# Fitting a helical minibinder to a DUF5606 protein

A tyrosine sits in a loop of the DUF5606 domain-containing protein from Flavobacteriaceae, between a run of mostly charged residues and a lysine-bearing helix. This surface is the target for a 78-residue minibinder.

Target sequence: MNLTKILAISGKPGLYELKVQTRTGFVAESLIDGKKITVNLKSNVSLLSEISIYTYEGEKPLTEVMQQIAVKENKGQAISHKEDNATLSAYFKQILPDYDEERVYPSDIKKVLSWYNTLQAKGLVTDLAPAAEEPKEEASVAAEKPKKAPAAKKAKAKKEE

Starting binder sequence: NHLTPEEEARLSRELAFLKGVHRILIAMKDRAVAVYEATDSEREIERAAFRIMTLREMIRPVYERVSEIDSRIWDNNQ

In silico complex, binder last:
Amino acid sequence: MNLTKILAISGKPGLYELKVQTRTGFVAESLIDGKKITVNLKSNVSLLSEISIYTYEGEKPLTEVMQQIAVKENKGQAISHKEDNATLSAYFKQILPDYDEERVYPSDIKKVLSWYNTLQAKGLVTDLAPAAEEPKEEASVAAEKPKKAPAAKKAKAKKEE
Amino acid sequence: NHLTPEEEARLSRELAFLKGVHRILIAMKDRAVAVYEATDSEREIERAAFRIMTLREMIRPVYERVSEIDSRIWDNNQ
């Protein structure tokens, strides 16, 4: 499985996997407890595959950032999102040395690490490993993104929100 | 620790406002950088450099407060 089916839902802890998409909403399953919920299209939902992290030269997709964490940690856990901001920032600098320190908030780093550790705990980071493992088609249904907000959404996730 | 609904609403309004301020300050800083890079005048270079430095000093506390509020709201919902 890959990030194209992974959702963050505003106001709800954790991550969800898209199971069924309908015209009026979708069914998502919690990665934390396995419960399925129905989510309507008006809910504030973020597809992790549409998120990018600001760098000084542009942006890097969250998927690639997660892959770099997985490589560094040998698919193990990253540091806890509960560490202080200095620790979080220093760690993230090792992961993405050119991240834009004026636009990416420490609170954004906190979310990225929390999301990575959630995916790692469910065994999903093995699908994020570098292509060296295999680039086979993931049988992915490339979940339709309702739309994307590249710089604006990304800016909102890192500086505007 | 825990935020009352009233406190969370207040912090959310402050967060939205400060994110707007941050965006504006970043845009002003970027314009000053563009002037710095484009000008041939030594006097204009000095003025642009001072403006960039001043804007960065204004940006830093806004950036830090945004992150603090965002973290508090996020932690409250965990």

The tyrosine is target Y105. At the start, binder helix 1 meets it and the nearby target residues E102 and R103, while helix 2 runs across the loop and on to target K110 and K111. None of these binders has been made or assayed, so every structure and binding effect is a prediction. Each mutant is built from, and compared with, the working design, the best sequence up to that point.

## Mutant 1: D30Y/D75N

Binder D30, in helix 1, forms a salt bridge with target R103, and D75, in helix 2, forms one with target K110. With both replaced, predicted affinity decreases sharply.

Y30 hydrogen-bonds to target D100, and N75 only grazes K110. The binder shifts, and its D70 loses a salt bridge to target K111. Neutral side chains probably serve these basic partners poorly, although the cost cannot be divided between the substitutions. The starting sequence remains the working design.

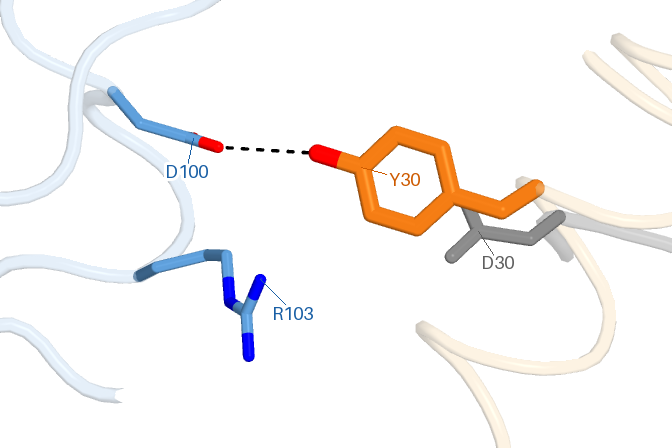
D30Y beside target D100 and R103, with the old side chain gray, the new one orange and target residues blue. Here and below, any dashes link polar atoms that lie close in one sampled model; the description keeps to bonds found in a majority of the models.

## Mutant 2: A49E/Y63F

Both positions lie in helix 2. A49 has no stable target contact, while Y63 packs against target E102, Y105 and P106 and hydrogen-bonds to the backbone of E101 and V104. The calculation favors this mutant, which becomes the working design.

In an adjusted pose, F63 lies along the whole target stretch from E102 to P106, and E49 finds no partner. Removing the hydroxyl may free the ring to settle against the loop, though a contribution from A49E cannot be excluded.

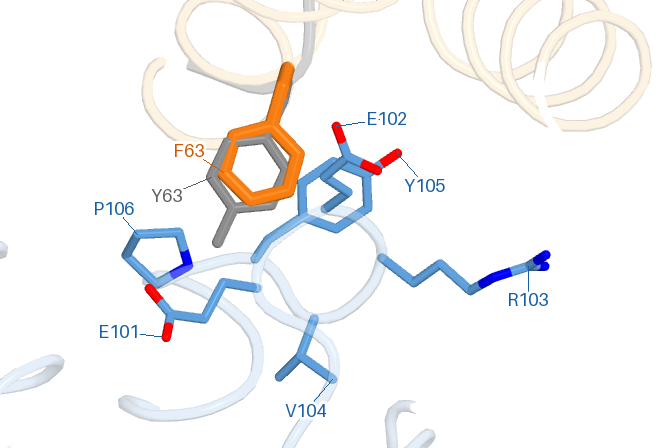
Y63F against target residues E101 to P106, with the old binder superposed on the new pose.

## Mutant 3: I26M/I45E

I26, in helix 1, brushes target E102 and R103, and I45, in helix 2, has no consistent partner. The mutant underperforms by a wide margin in silico and is dropped.

M26 packs more fully against E102 and R103, and a change of pose brings binder K19 to target Y105 and binder S71 to target N85. However, F63 leaves target P106, and S67 loses its hold on target Y105 and the S107 backbone. These central contacts seem to be worth more than those gained.

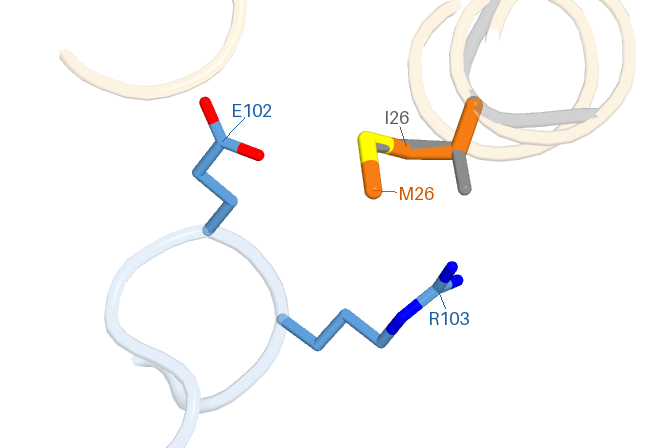
I26M near target E102 and R103, with the old binder overlaid on the new pose.

## Mutant 4: D30Q/R56Y

Binder D30 pairs with target R103, and R56, in helix 2, pairs with target E102. By the model, the mutant is far less likely to bind, and the working design stands.

Q30 scarcely reaches R103, and Y56 rests against E102 without a complementary charge. The binder moves, breaking the hydrogen bond from its S67 to the target S107 backbone. Lost charge pairing is a plausible cause, as in mutant 1, but neither mutant tests D30 alone.

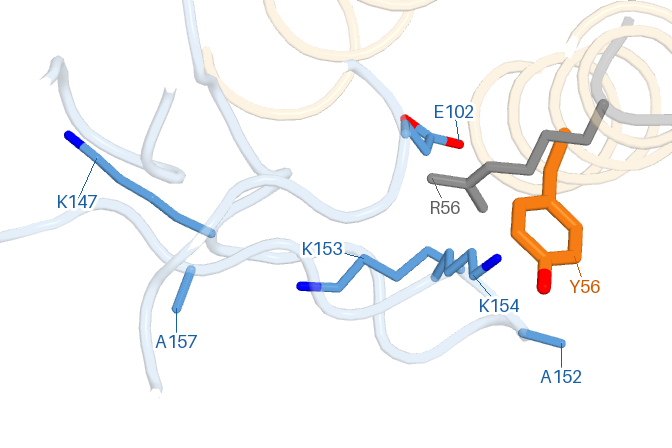
R56Y with target E102 and nearby residues including K147, K153 and K154.

## Mutant 5: I26E/V33L

In helix 1, I26 lies at the fringe of target E102 and R103, while V33 makes no lasting contact. The calculation strongly disfavors the pair, so neither substitution is kept.

E26 gains a salt bridge to R103, and L33 skims target K153. In the altered pose, binder K29 loses its salt bridge to target E102, while F63 and S67 slip off target P106 and Y105, respectively. An added carboxylate so near E102 may disturb the existing charge network.

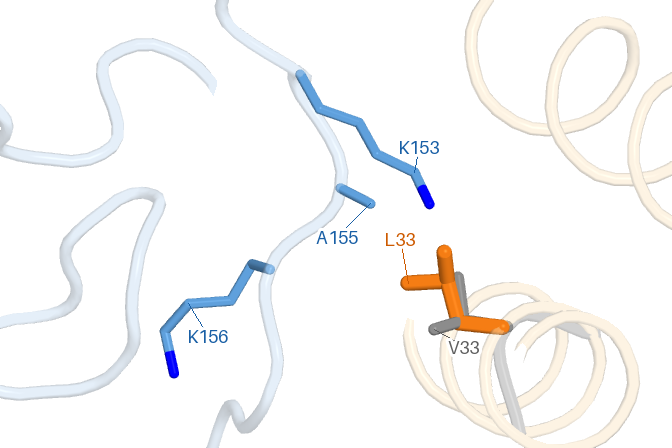
V33L near target K153, A155 and K156, with the old binder superposed on the new pose.

## Mutant 6: E37A/S67D

E37, in helix 1, has no regular target partner. S67, in helix 2, sits against target Y105 and P106 and hydrogen-bonds to the S107 backbone. Predicted affinity increases, and both substitutions join A49E/Y63F in the working design.

D67 preserves the serine's contacts and adds a hydrogen bond to target N85, while A37 stays out of the interface. A short carboxylate suits the start of a helix, where backbone amides are exposed. S67D is therefore the likelier contributor, although it is not tested separately.

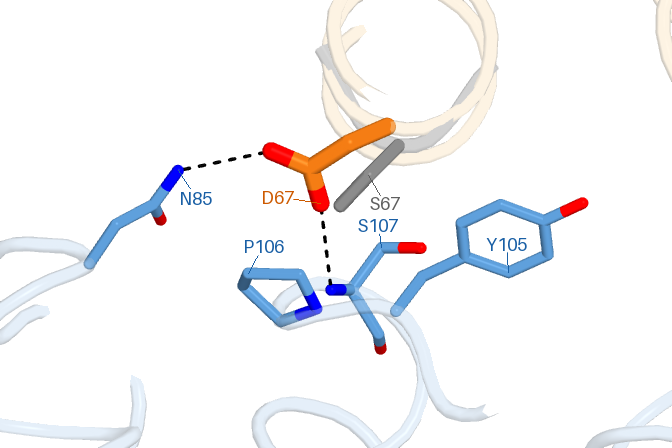
S67D among target N85, Y105, P106 and S107.

## Mutant 7: I26M/V33K

In the new working design, I26 still grazes target E102 and R103, and V33 lightly contacts target A149, P150 and A151. Predicted affinity is essentially unchanged, so the working design is retained.

The pose shifts, M26 packs against E102 and R103, and K33 has no stable partner. Neither the added packing nor the lost peripheral contact appears to matter much, unless they cancel.

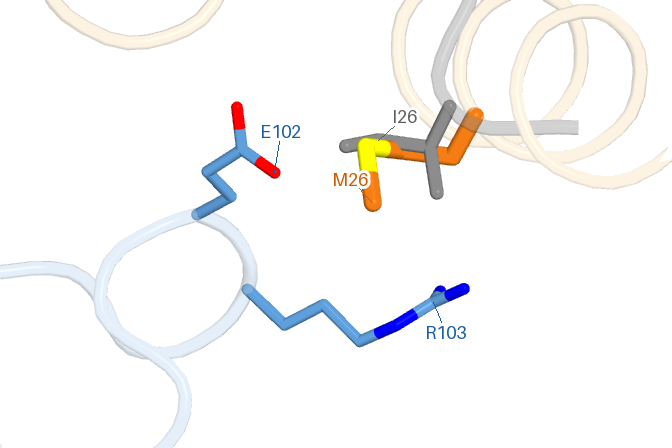
I26M beside target E102 and R103.

## Mutant 8: I26M/N77H

I26 borders target E102 and R103, and N77, at the end of helix 2, rests on target G11. The calculation shows no clear preference, and the mutant is not adopted.

With the binder repositioned, M26 again packs on the loop, and H77 adds a hydrogen bond to the G11 backbone. Extra contacts at the rim apparently offer little, perhaps because water competes for exposed polar groups.

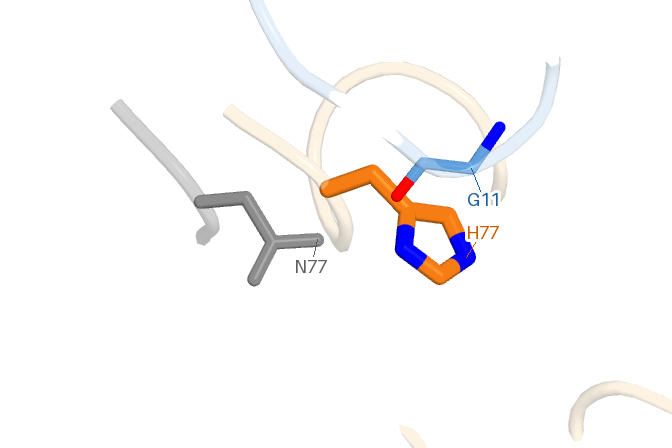
N77H next to target G11.

## Mutant 9: V33K/I45E

Binder V33 skims target A149 to A151, and I45 now lies against target K156. In silico, the mutant performs about as well as the working design, which stays in place.

Neither new side chain holds a target contact, and binder R56 loses its salt bridge to target E102 as the pose changes. These interactions seem dispensable here. I26M and I45E have now each been tolerated, so the result for mutant 3 may reflect their combination or the earlier background.

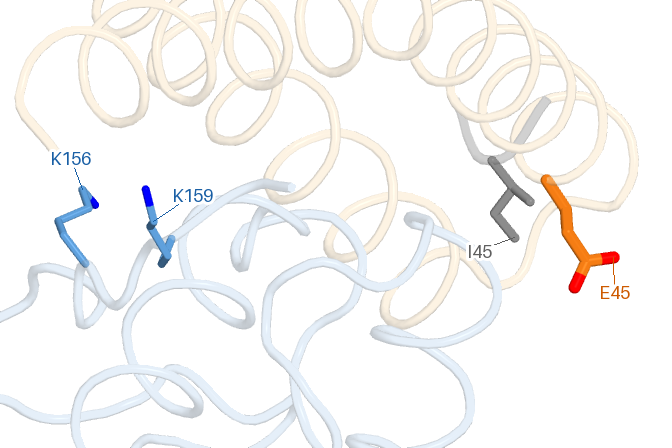
I45E with target K156 and K159.

## Mutant 10: V33K/N77H

V33 makes glancing contact with target A149 to A151, and N77 leans on target G11. By the model, binding is about as likely as before, and nothing is carried forward.

K33 disengages, and H77 hydrogen-bonds to the G11 backbone. The shifted binder gains a hydrogen bond from D67 to target S107 but loses the bridge from R56 to target E102. Small gains and losses probably balance.

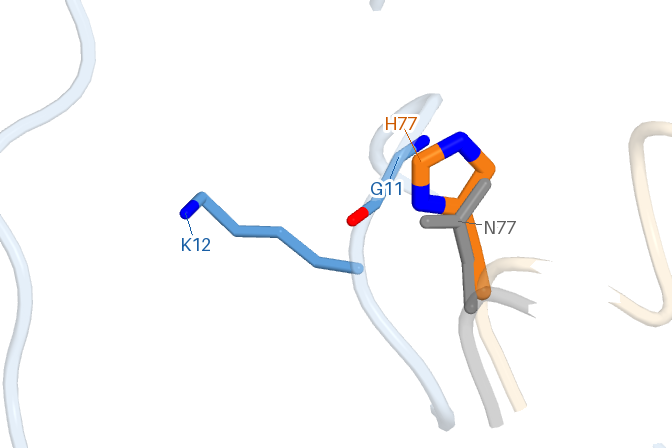
N77H beside target G11 and K12.

## Mutant 11: K29L/I45E

K29, in helix 1, forms a salt bridge with target E102, and I45 contacts target K156. This mutant is disfavored by the calculation and is set aside.

The pose moves, leaving L29 in marginal contact with E102 and E45 without a partner. Because I45E is tolerated in mutant 9, suspicion falls on K29L, whose hydrocarbon side chain cannot pair with a carboxylate.

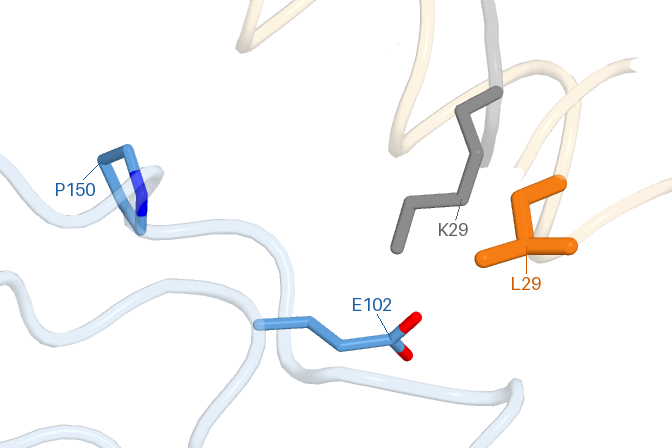
K29L near target E102 and P150.

## Mutant 12: D40Y/D67E

D40, in the binder's connecting loop, has no persistent contact. D67 hydrogen-bonds to target N85 and the S107 backbone while packing against Y105 and P106. A large decrease in predicted affinity follows, leaving the working design unchanged.

Y40 remains unengaged. E67 keeps those hydrogen bonds and adds another to S107, but its packing moves from Y105 to S107. Binder Y36 gains a contact with target P150, as do T39 and I45 with target K153. The longer glutamate may fit poorly, but the contacts do not explain so large a loss.

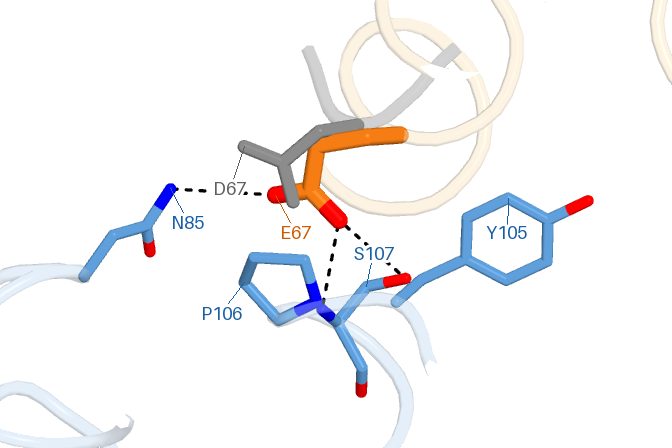
D67E among target N85, Y105, P106 and S107.

## Mutant 13: E42R/F63D

E42, early in helix 2, has no settled partner, whereas F63 covers target E102 to P106. The model finds this mutant much less likely to bind, and it is discarded.

No reliable pose emerges, so new contacts cannot be assigned. F63D is the more probable cause, since it removes a broad nonpolar face and would put a negative charge near target E102.

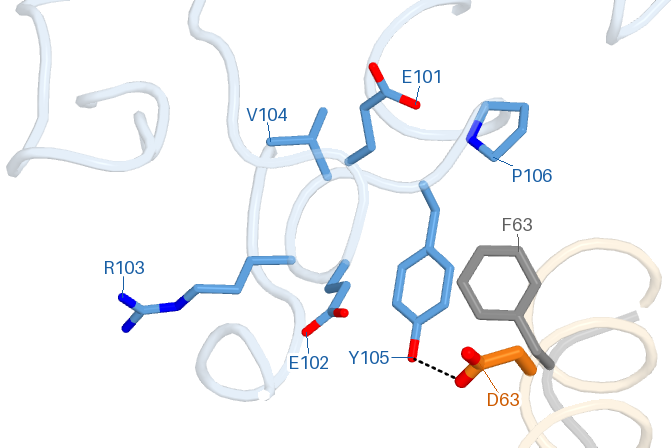
F63D with target residues E101 to P106.

## Mutant 14: F63Y/V66F

F63 spans target E102 to P106, and V66, a helical turn away, touches target Y105. In silico, the mutant greatly underperforms the working design, which is kept.

Y63 regains its hydrogen bonds to the target E101 and V104 backbone, F66 packs against Y105, and binder D67 adds a bond to target S107 as the pose shifts. The contacts alone do not explain the result. The hydroxyl may be a liability, consistent with mutant 2, or a second ring may crowd Y105.

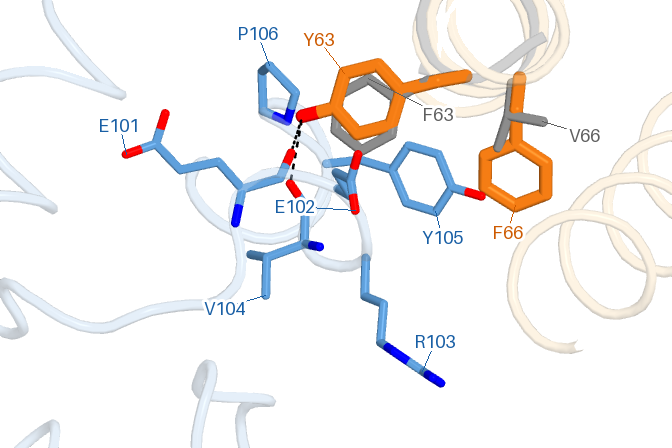
F63Y/V66F against target residues E101 to P106.

## Mutant 15: K29F/D67R

Binder K29 pairs with target E102, and D67 nestles among target N85, Y105, P106 and S107. The substitutions are heavily disfavored by the calculation and are not retained.

The model cannot place this binder with confidence. Either change could be responsible: phenylalanine cannot form a salt bridge, and arginine puts a long, positive hydrogen-bond donor where a compact acceptor fits.

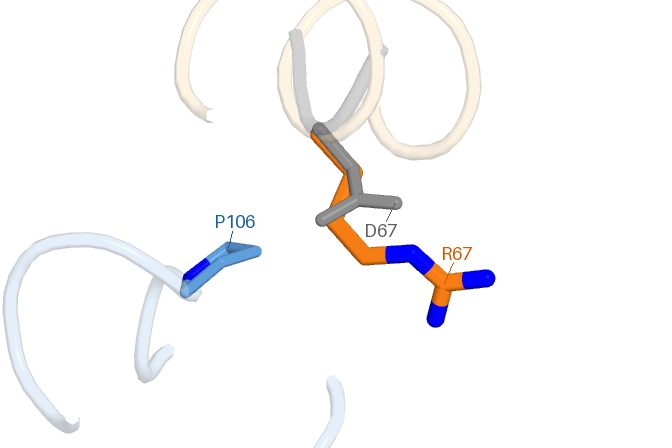
D67R near target P106, with the old binder overlaid on the new pose.

## Mutant 16: H22E/V33K

H22, in helix 1, packs against target Y105 and hydrogen-bonds to both that tyrosine and the E102 backbone. V33 brushes target A149 to A151. Predicted affinity decreases, and the working design stands.

E22 keeps only the hydrogen bond to Y105, and K33 has no partner. The shifted binder gains hydrogen bonds from D67 to target S107 and from S71 to target K110. Since V33K is tolerated in mutants 7, 9 and 10, loss of the histidine probably accounts for the decline.

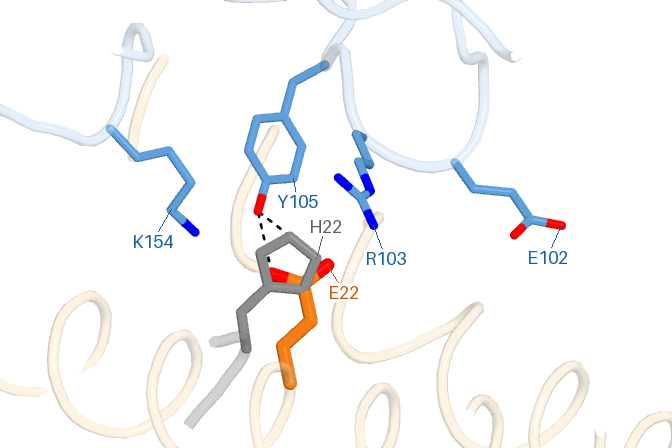
H22E with target E102, R103, Y105 and K154.

## Mutant 17: S41Y/F63V

S41, in the binder loop, makes no stable contact, while F63 lies along target E102 to P106. This mutant underperforms in silico and is not adopted.

Y41 finds no partner, and V63 reaches only target Y105, which binder D67 no longer packs against in the new pose. Valine is nonpolar but is probably too small to replace the ring.

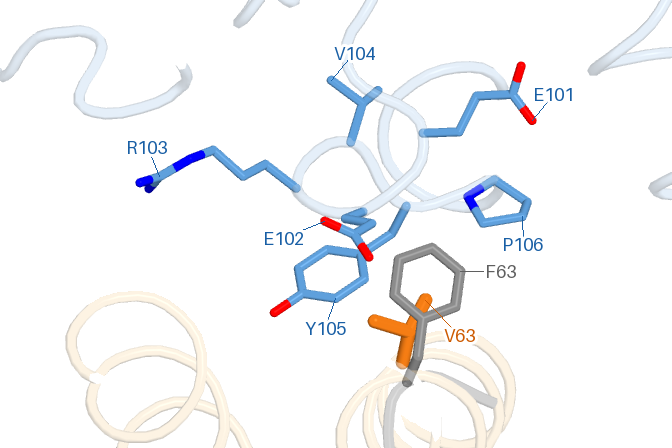
F63V beside target residues E101 to P106.

## The resulting design

The best design overall is mutant 6, which carries E37A/A49E/Y63F/S67D. The calculation strongly favors it over the start and models its interface with confidence.

Final binder sequence: NHLTPEEEARLSRELAFLKGVHRILIAMKDRAVAVYAATDSEREIERAEFRIMTLREMIRPVFERVDEIDSRIWDNNQ

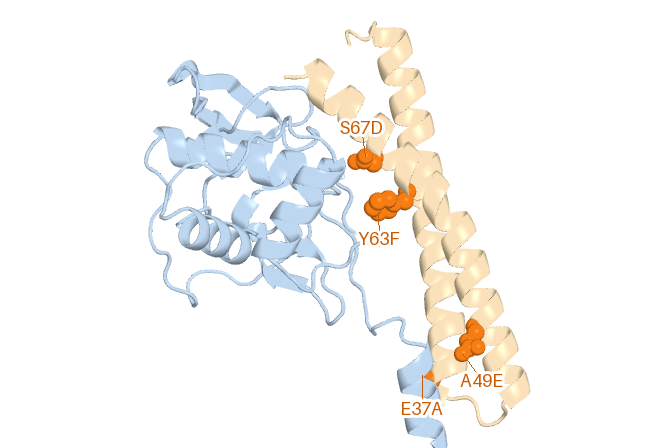
The final complex, with the target pale blue, the binder pale orange and side chains that differ from the start shown as orange spheres.

## What this target wants from a binder

The predictions favor a close fit around target Y105 and P106. On the binder, that means phenylalanine at 63 to span the loop, a short aspartate at 67 to reach target N85 and the S107 backbone, and histidine at 22 and a compact valine at 66 against the tyrosine.

Around this center, they favor complementary charges: binder K29 opposite target E102, D30 opposite R103, and D75 opposite K110. The salt bridge from binder R56 appears less essential. Binder D70 and W74 also engage the target helix but are never varied.

The calculation disfavors mutants that shrink or charge position 63, pair a tyrosine there with a bulkier 66, lengthen 67 beyond aspartate, make 22 or 26 acidic, or neutralize the charge pairs. Added contacts at 26 and 77 bring no predicted gain. Because the substitutions come in pairs, each of these positional preferences remains an inference.